# Side-chain swaps in a minibinder against a GCN5 family acetyltransferase

The target is a GCN5 family acetyltransferase, or possibly one domain of it. The site combines a helix, an exposed strand and nearby loops.

Target sequence: MAEFRPICEKDRKEIEKQVVMRWGGRSMAIHGELIDVTNLPGFLAFENTQLVGMLTYRESSEGIEIISLDSFIEHHGIGSALLKAIVRATEEQNLGRLYLTTTNDNLHALHFYQKRGFTLSGLRIGAVIEARKLKPSIPLIGNDGIPIEHELELTYDFNRT

Starting 63-residue minibinder: NDSEWKEFEVRVGDNVTRIMMRRDGGDVDIKILKSEDLSEEDIVEFIEKVLELVEEVEEEDEN

The two are predicted to dock like this:
Amino acid sequence: MAEFRPICEKDRKEIEKQVVMRWGGRSMAIHGELIDVTNLPGFLAFENTQLVGMLTYRESSEGIEIISLDSFIEHHGIGSALLKAIVRATEEQNLGRLYLTTTNDNLHALHFYQKRGFTLSGLRIGAVIEARKLKPSIPLIGNDGIPIEHELELTYDFNRT
Amino acid sequence: NDSEWKEFEVRVGDNVTRIMMRRDGGDVDIKILKSEDLSEEDIVEFIEKVLELVEEVEEEDEN
Repeated sequence: MAEFRPICEKDRKEIEKQVVMRWGGRSMAIHGELIDVTNLPGFLAFENTQLVGMLTYRESSEGIEIISLDSFIEHHGIGSALLKAIVRATEEQNLGRLYLTTTNDNLHALHFYQKRGFTLSGLRIGAVIEARKLKPSIPLIGNDGIPIEHELELTYDFNRT
Repeated sequence: NDSEWKEFEVRVGDNVTRIMMRRDGGDVDIKILKSEDLSEEDIVEFIEKVLELVEEVEEEDEN
């Protein structure tokens, strides 16, 4: 049974290790900004003391932006549970919008989030072309041969349920 | 260079998505006002239709 808790400072070394090992770097390029995910608040999931999932977010005047969400094991419940944790935290603290960005080729993410209460709320045409200037490792072609060029913004609909 | 927000409807199959667009310093800002869940096929077509609208708006501004 997985245990879920907020990130604390003792976790930073393990987070950096997992992020670098899995993604090859510590930053995400989103809406023209290079964001270091190893320094962000978030939630962790553990099974028998092993880190098995992570969600990171950033707070601003607009609300809560999920920057990363990853499950390190093939259990289908880890990502959903992490997502539920940030939804609850956002509601309880009355923090405004809960939103995220994915790319136009990432149809799995679109399906995952829409199934869990998010709706498409924005489209940034050509934003990945600009992001690639900051992070050149972003590939040109993604899933199903779809060119990776645009950012999709999704926002959680607290009224949908 | 910046324009006011204009509202458009984008139809993909049975889904109608309402969007707003404006020019912002040579780029086009897009907000989605109301959307039903979009399938994998629908999102690809939705983006293509939005790109066509962007081109029409840019051509009108040049005239």

All structures and binding outcomes here are computed predictions, not measurements.

The target helix carries Leu107, Leu110, His111, Gln114 and Lys115, and the strand spans Thr119 to Leu123, with Ile125 just beyond. The binder meets them with its third strand, its helix and the connecting loop. Residues numbered above 63 belong to the target, and the others to the binder. Each variant is built on and compared with the incumbent, the best design so far.

## 1. E40A/F46Y

In silico, E40A/F46Y should sharply lower affinity for the target. In the binder helix, Ala40 still touches target Leu107, but Tyr46 loses the packing that Phe46 had against Leu120. The added hydroxyl may suit this nonpolar surface poorly, although the two swaps are not separated.

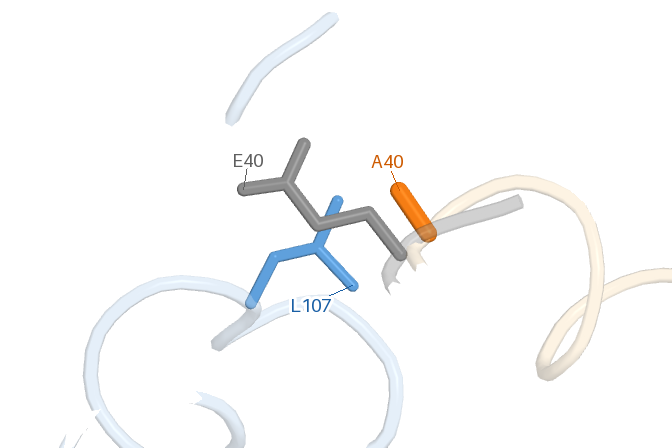
E40A beside target Leu107, with the old side chain gray, the new one orange and target residues blue. Dashes in these pictures mark polar contacts in a single prediction; the description keeps to bonds found in a majority of the models.

## 2. I32K/S35T/L38K/E40P

The predicted outcome of I32K/S35T/L38K/E40P is a greatly destabilized complex. No reliable binding arrangement emerges. In the incumbent, Ile32 lies across target Leu120, Ser121 and Gly122 and pairs its backbone with Ser121. A charge there could be costly, as could proline in the binder helix.

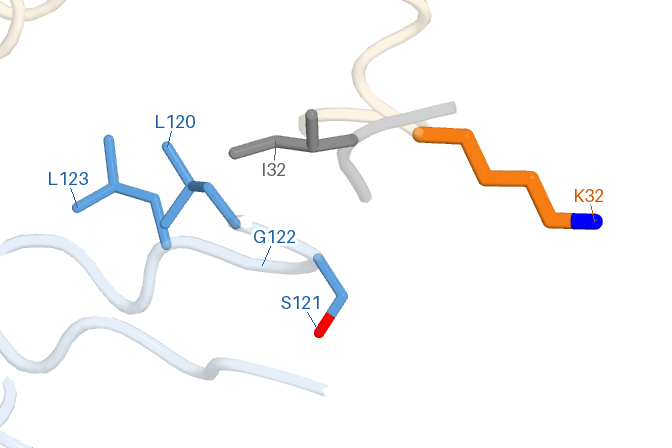
I32K with target residues Leu120 to Leu123.

## 3. I32R/E36V/D37S/E40K

The modeled interface after I32R/E36V/D37S/E40K is far less stable. The binder's placement is again uncertain. Arg32 brings charge to a largely nonpolar contact, and Ser37 cannot reproduce the salt bridge from Asp37 to target Arg160. Either could contribute.

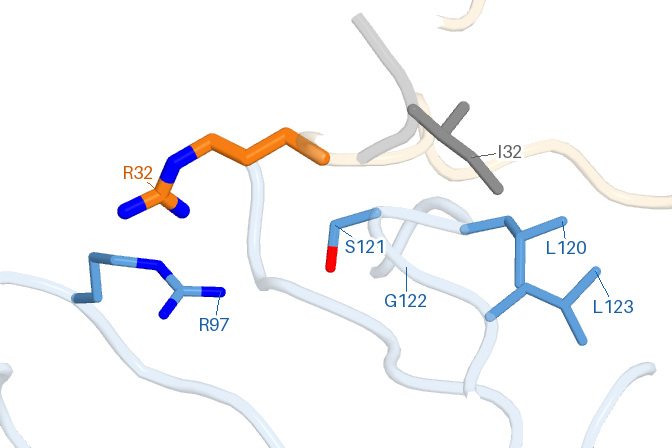
I32R, overlaid on the incumbent's pose, near target Leu120 to Leu123.

## 4. E7P/I30V/D37E/E40K

Modeling suggests that with E7P/I30V/D37E/E40K the binder gains affinity. In the loop, the longer Glu37 keeps contact with target Gln114 and forms a salt bridge with Lys115, replacing the one to Arg160. Lys40 reaches His111 as well as Leu107. Val30 gives up Ile125 but packs on Leu123 and hydrogen-bonds to its backbone, while Pro7 makes no lasting target contact.

Binder Ile43 also gains Leu107, and Leu51 gains His150. Better engagement of the target helix may explain the result, but no swap is isolated. All four carry forward in the new incumbent.

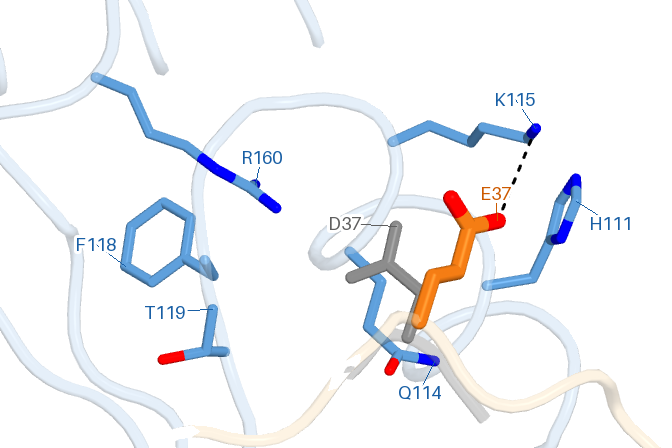
D37E near target Gln114, Lys115 and Arg160.

## 5. K31M/S35V/K40E/I47V

The binder with K31M/S35V/K40E/I47V is expected to bind far less avidly than the incumbent. It has no dependable pose. Positions 31 and 35 were only marginal contacts, so reversing the charge at 40 or shortening Ile47, which rested on target Asn104, may matter more.

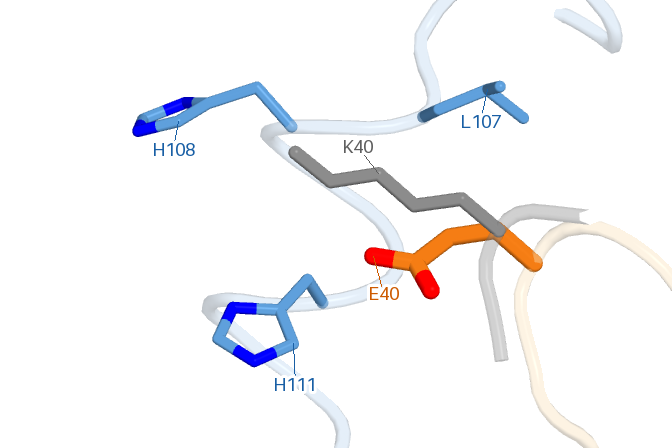
K40E beside target Leu107, His108 and His111.

## 6. S35T/K40E

S35T/K40E appears detrimental to predicted binding. Thr35 only grazes the target strand, as serine did. Glu40 keeps target Leu107 but loses His111, and binder Ile43 leaves Leu107. This points tentatively to lysine fitting the target helix better than glutamate.

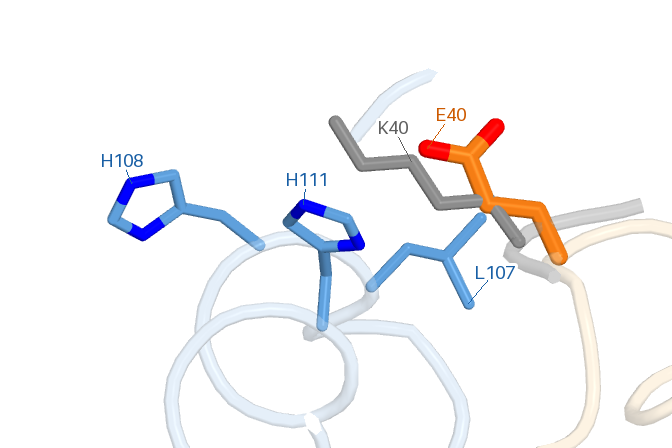
K40E with target Leu107, His108 and His111.

## 7. D2E/V54A

In silico, D2E/V54A should raise affinity for the target. Position 2 has no persistent target contact before or after. In the binder helix, Ala54 only brushes target Ile125, where Val54 packed, while Ile47 gains Leu152. The smaller side chain may let the helix settle differently, but the contacts do not clearly explain the gain. Both swaps carry forward in the new incumbent.

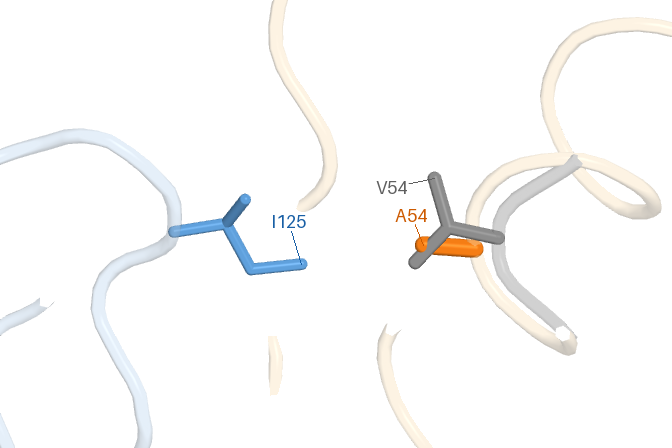
V54A beside target Ile125.

## 8. I32Y/K40Q

The computed outcome of I32Y/K40Q is severe destabilization of the complex. The binder cannot be placed reliably. Tyrosine may be too bulky for the spot over target Ser121 and Gly122, and glutamine removes the charge beside His111. Their effects cannot be told apart.

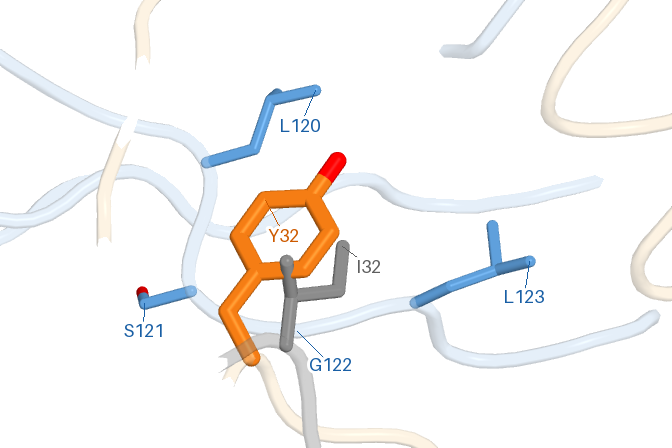
I32Y, overlaid on the incumbent's pose, near target Leu120 to Leu123.

## 9. K31F/F46Y

The predicted interface after K31F/F46Y is much less stable. Phe31 and Tyr46 only skim target Ser121 and Leu120, respectively, as their predecessors did, and binder Ile47 loses Leu152. These small changes hardly explain so large a drop. Tyr46 also features in variant 1, which casts suspicion on it.

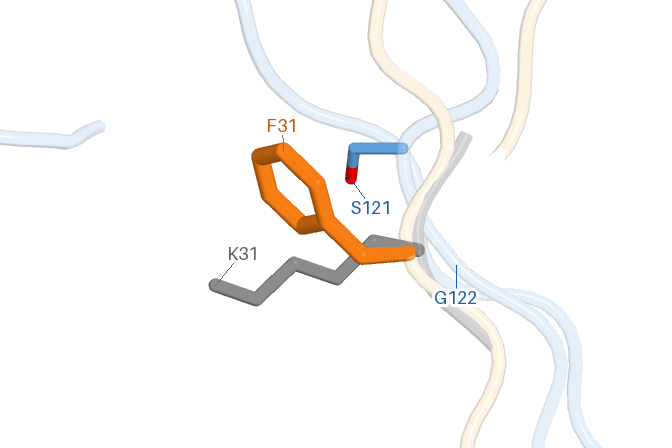
K31F near target Ser121 and Gly122.

## 10. V30I/I32T/L38F/F46M

Modeling suggests that with V30I/I32T/L38F/F46M the binder loses affinity. The binder strand slips along the target: Ile30 takes over the former contacts of Ile32, and Thr32 moves to target Thr119, hydrogen-bonding to the Leu120 backbone. Phe38 and Met46 behave much like the residues they replace. The shift costs binder Ile47 its contact with Asn104 and Val50 its contact with Leu123, apparently without adequate compensation.

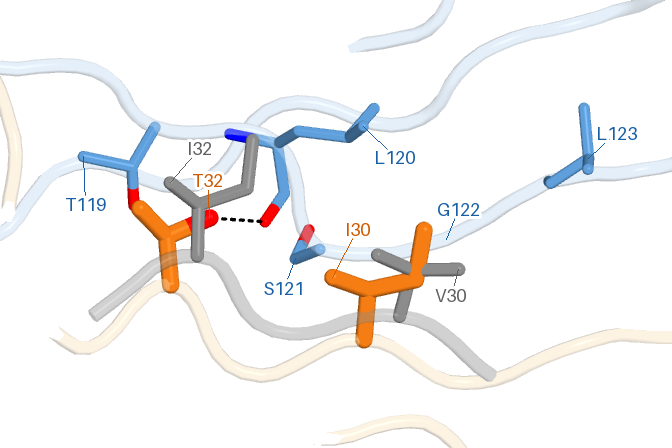
V30I and I32T along target Thr119 to Leu123, with the incumbent overlaid on the new pose.

## 11. V44L/I47F

The binder with V44L/I47F should, by prediction, bind much less avidly than the incumbent. Phe47 keeps target Asn104 and Leu152 and adds Leu123. However, Leu44 loses the Leu107 contact that valine made, binder Ile43 also leaves Leu107, and Lys40 leaves His111. The extra bulk may pry the two helices apart.

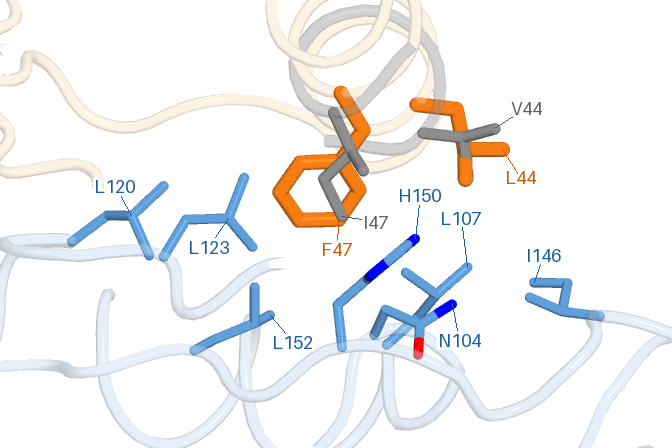
I47F and V44L among target Asn104, Leu107, Leu123, Ile146 and Leu152.

## 12. I32P/E37P/F46I/A54W

I32P/E37P/F46I/A54W appears highly detrimental to modeled binding. The pose shifts. Pro32, which has no backbone NH, loses the pairing with target Ser121. Pro37 touches the target helix but cannot form a salt bridge with Lys115. Ile46 gains packing on Leu120, Trp54 finds no stable partner, and binder Ile43 and Val44 leave Leu107. Losing both polar links plausibly contributes.

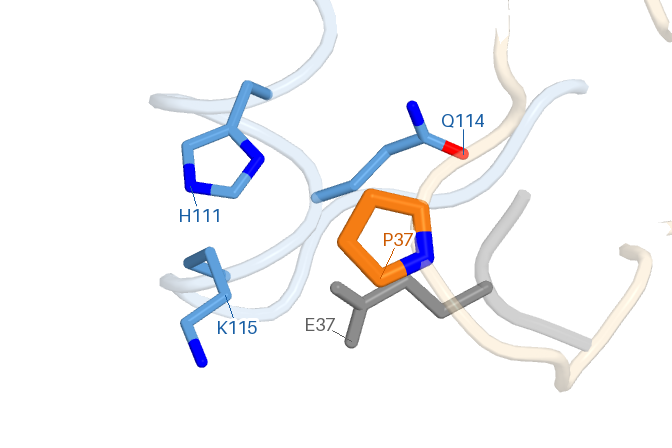
E37P beside target His111, Gln114 and Lys115.

## 13. I32L/E37D

In silico, I32L/E37D should lower affinity steeply. Leu32 preserves the strand contacts of isoleucine, including the backbone bond to target Ser121. The shorter Asp37 keeps Gln114 but loses Lys115, and the binder helix loses contacts with Leu107 and His111. The acid's reach may therefore matter, though leucine's different shape could also contribute.

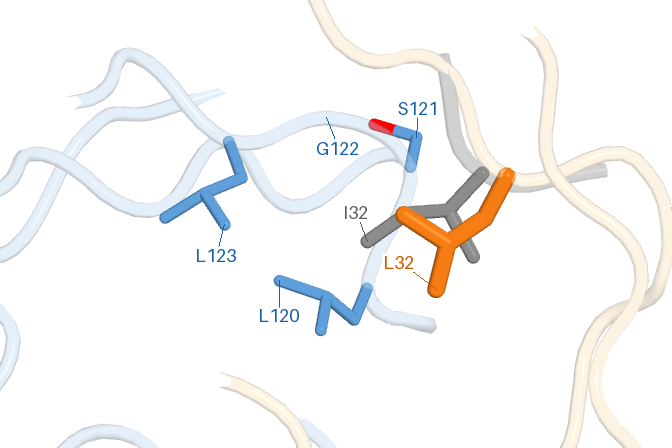
I32L against target Leu120 to Leu123.

## 14. K40L/L51I

The predicted outcome of K40L/L51I is a much less stable complex. Leu40 keeps target Leu107 but trades His111 for Leu110, while Ile51 keeps Ile125 and loses His150. Binder Ile43 and Val44 leave Leu107, and Asp27 nears the like-charged Glu130. A more hydrophobic position 40 seems unable to make up for the disturbed helix packing.

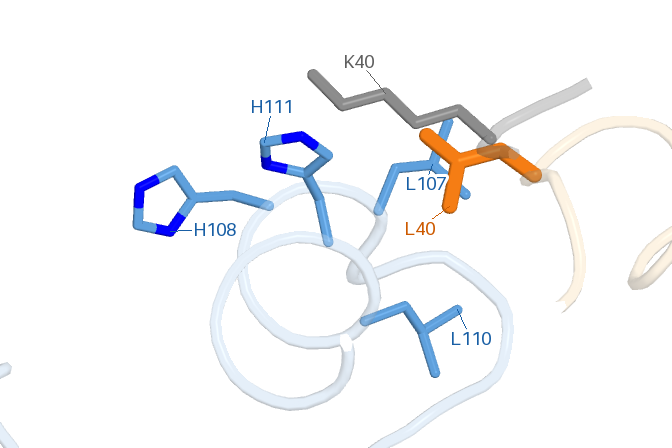
K40L among target Leu107, His108, Leu110 and His111.

## 15. I32W/K34Y/E37W/I47H

The computed interface after I32W/K34Y/E37W/I47H is far less stable. No trustworthy pose is found. Trp32 may crowd the target strand, Trp37 removes the charge partner of target Lys115, and His47 puts a polar ring where isoleucine met Leu152. Position 34 previously only brushed Asp157.

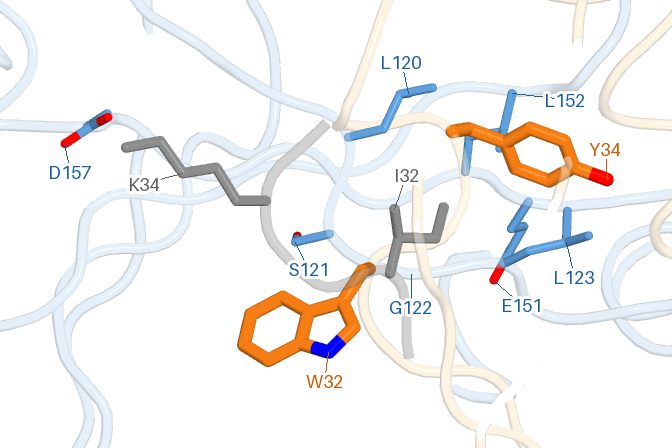
I32W and K34Y, overlaid on the incumbent's pose, near target Leu120 to Leu123 and Asp157.

## 16. V30L/I32M/L38Q/I43L

Modeling suggests that with V30L/I32M/L38Q/I43L the binder gives up affinity. The strand slips as in variant 10, with Leu30 pairing with target Ser121 and Met32 moving to Thr119 and Leu120. Gln38 loses the backbone hydrogen bond to Gln114, and Leu43 exchanges Leu107 for His111. Similar hydrophobicity seems insufficient to preserve the alignment.

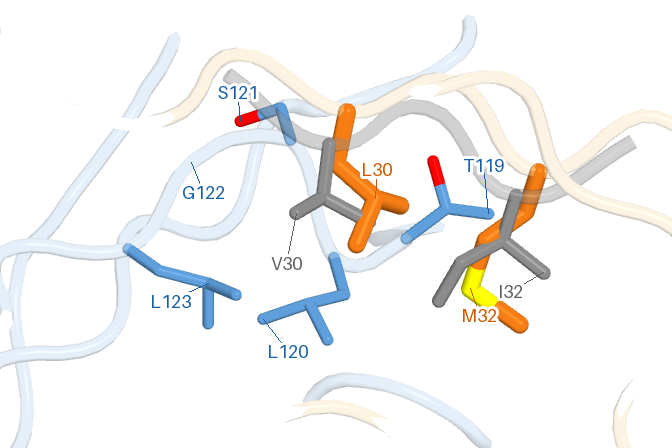
I32M and V30L along target Thr119 to Leu123, with the incumbent overlaid on the new pose.

## 17. L38Q/K40E

The binder with L38Q/K40E is predicted to bind far less avidly than the incumbent. Gln38 keeps the backbone bond to target Gln114, and Glu40 retains its packing while adding hydrogen bonds to His111. Yet binder Ile43 and Val44 leave Leu107, and Ile47 leaves Asn104. The new polar bonds apparently do not repay this lost packing.

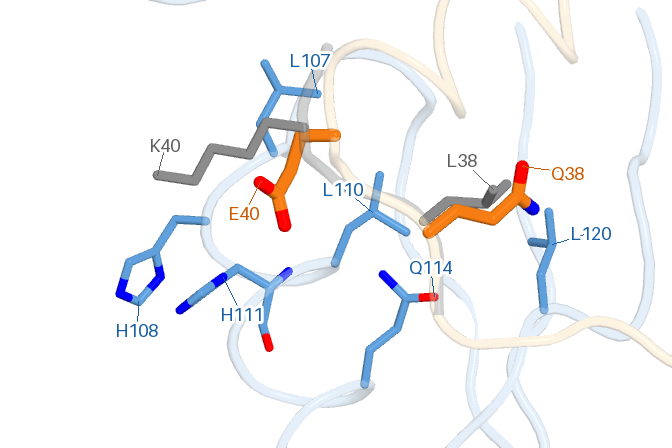
K40E and L38Q near target Leu107, His111 and Gln114.

## 18. I32D/V50L

I32D/V50L appears detrimental to predicted binding. In a shifted pose, Asp32 loses its pairing with target Ser121, moves to Thr119 and forms a salt bridge with Arg160. Leu50 moves from Leu123 to Leu120, and binder Glu37 loses its salt bridge with Lys115. The new ion pair seems a poor exchange for the original strand fit.

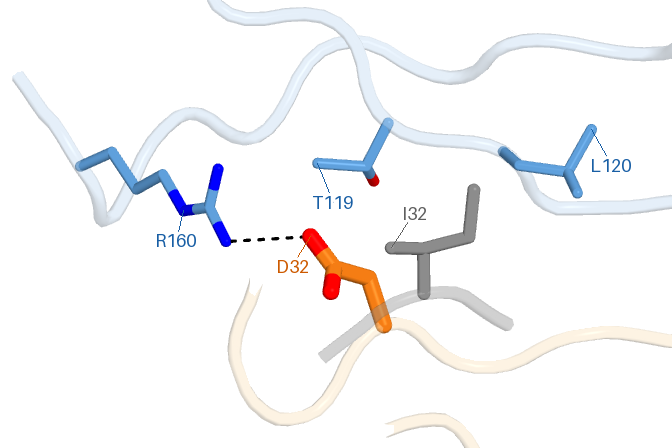
I32D near target Thr119, Leu120 and Arg160, with the incumbent overlaid on the new pose.

## What the predictions favor

The best design is variant 7, which carries D2E/E7P/I30V/D37E/E40K/V54A. It is predicted to bind better than the start, with a confidently modeled interface.

Final sequence: NESEWKPFEVRVGDNVTRIMMRRDGGDVDVKILKSEELSKEDIVEFIEKVLELAEEVEEEDEN

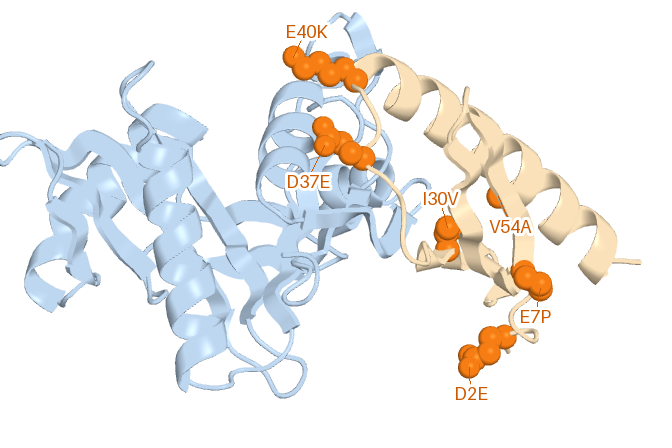
The final complex, with the target pale blue, the binder pale orange and side chains that differ from the start as orange spheres.

Because swaps always come in groups, the preferences at single positions are inferences. Along the target strand, the predictions favor compact, branched hydrophobic residues: binder Ile32 over Leu120 to Gly122, backbone-paired with Ser121, and Val30 on Leu123. At the target helix, they favor Glu37, long enough to pair with Lys115, and Lys40 across Leu107 and His111. Leu38 adds a backbone hydrogen bond to Gln114.

The binder helix is best served by medium-sized aliphatic side chains: Ile43 on Leu107 and Leu110, Val44 on Leu107, Ile47 on Asn104 and Leu152, Val50 on Leu123, and Leu51 on Ile125 and His150. Alanine suffices at 54.

The predictions argue against replacing Ile32, especially with charged, aromatic or proline residues. They also disfavor shortening Glu37, replacing Lys40, placing tyrosine at 46, and enlarging 44 and 47 together. New contacts do not pay off in these variants when the strand slips or the binder helix loses its packing on target Leu107.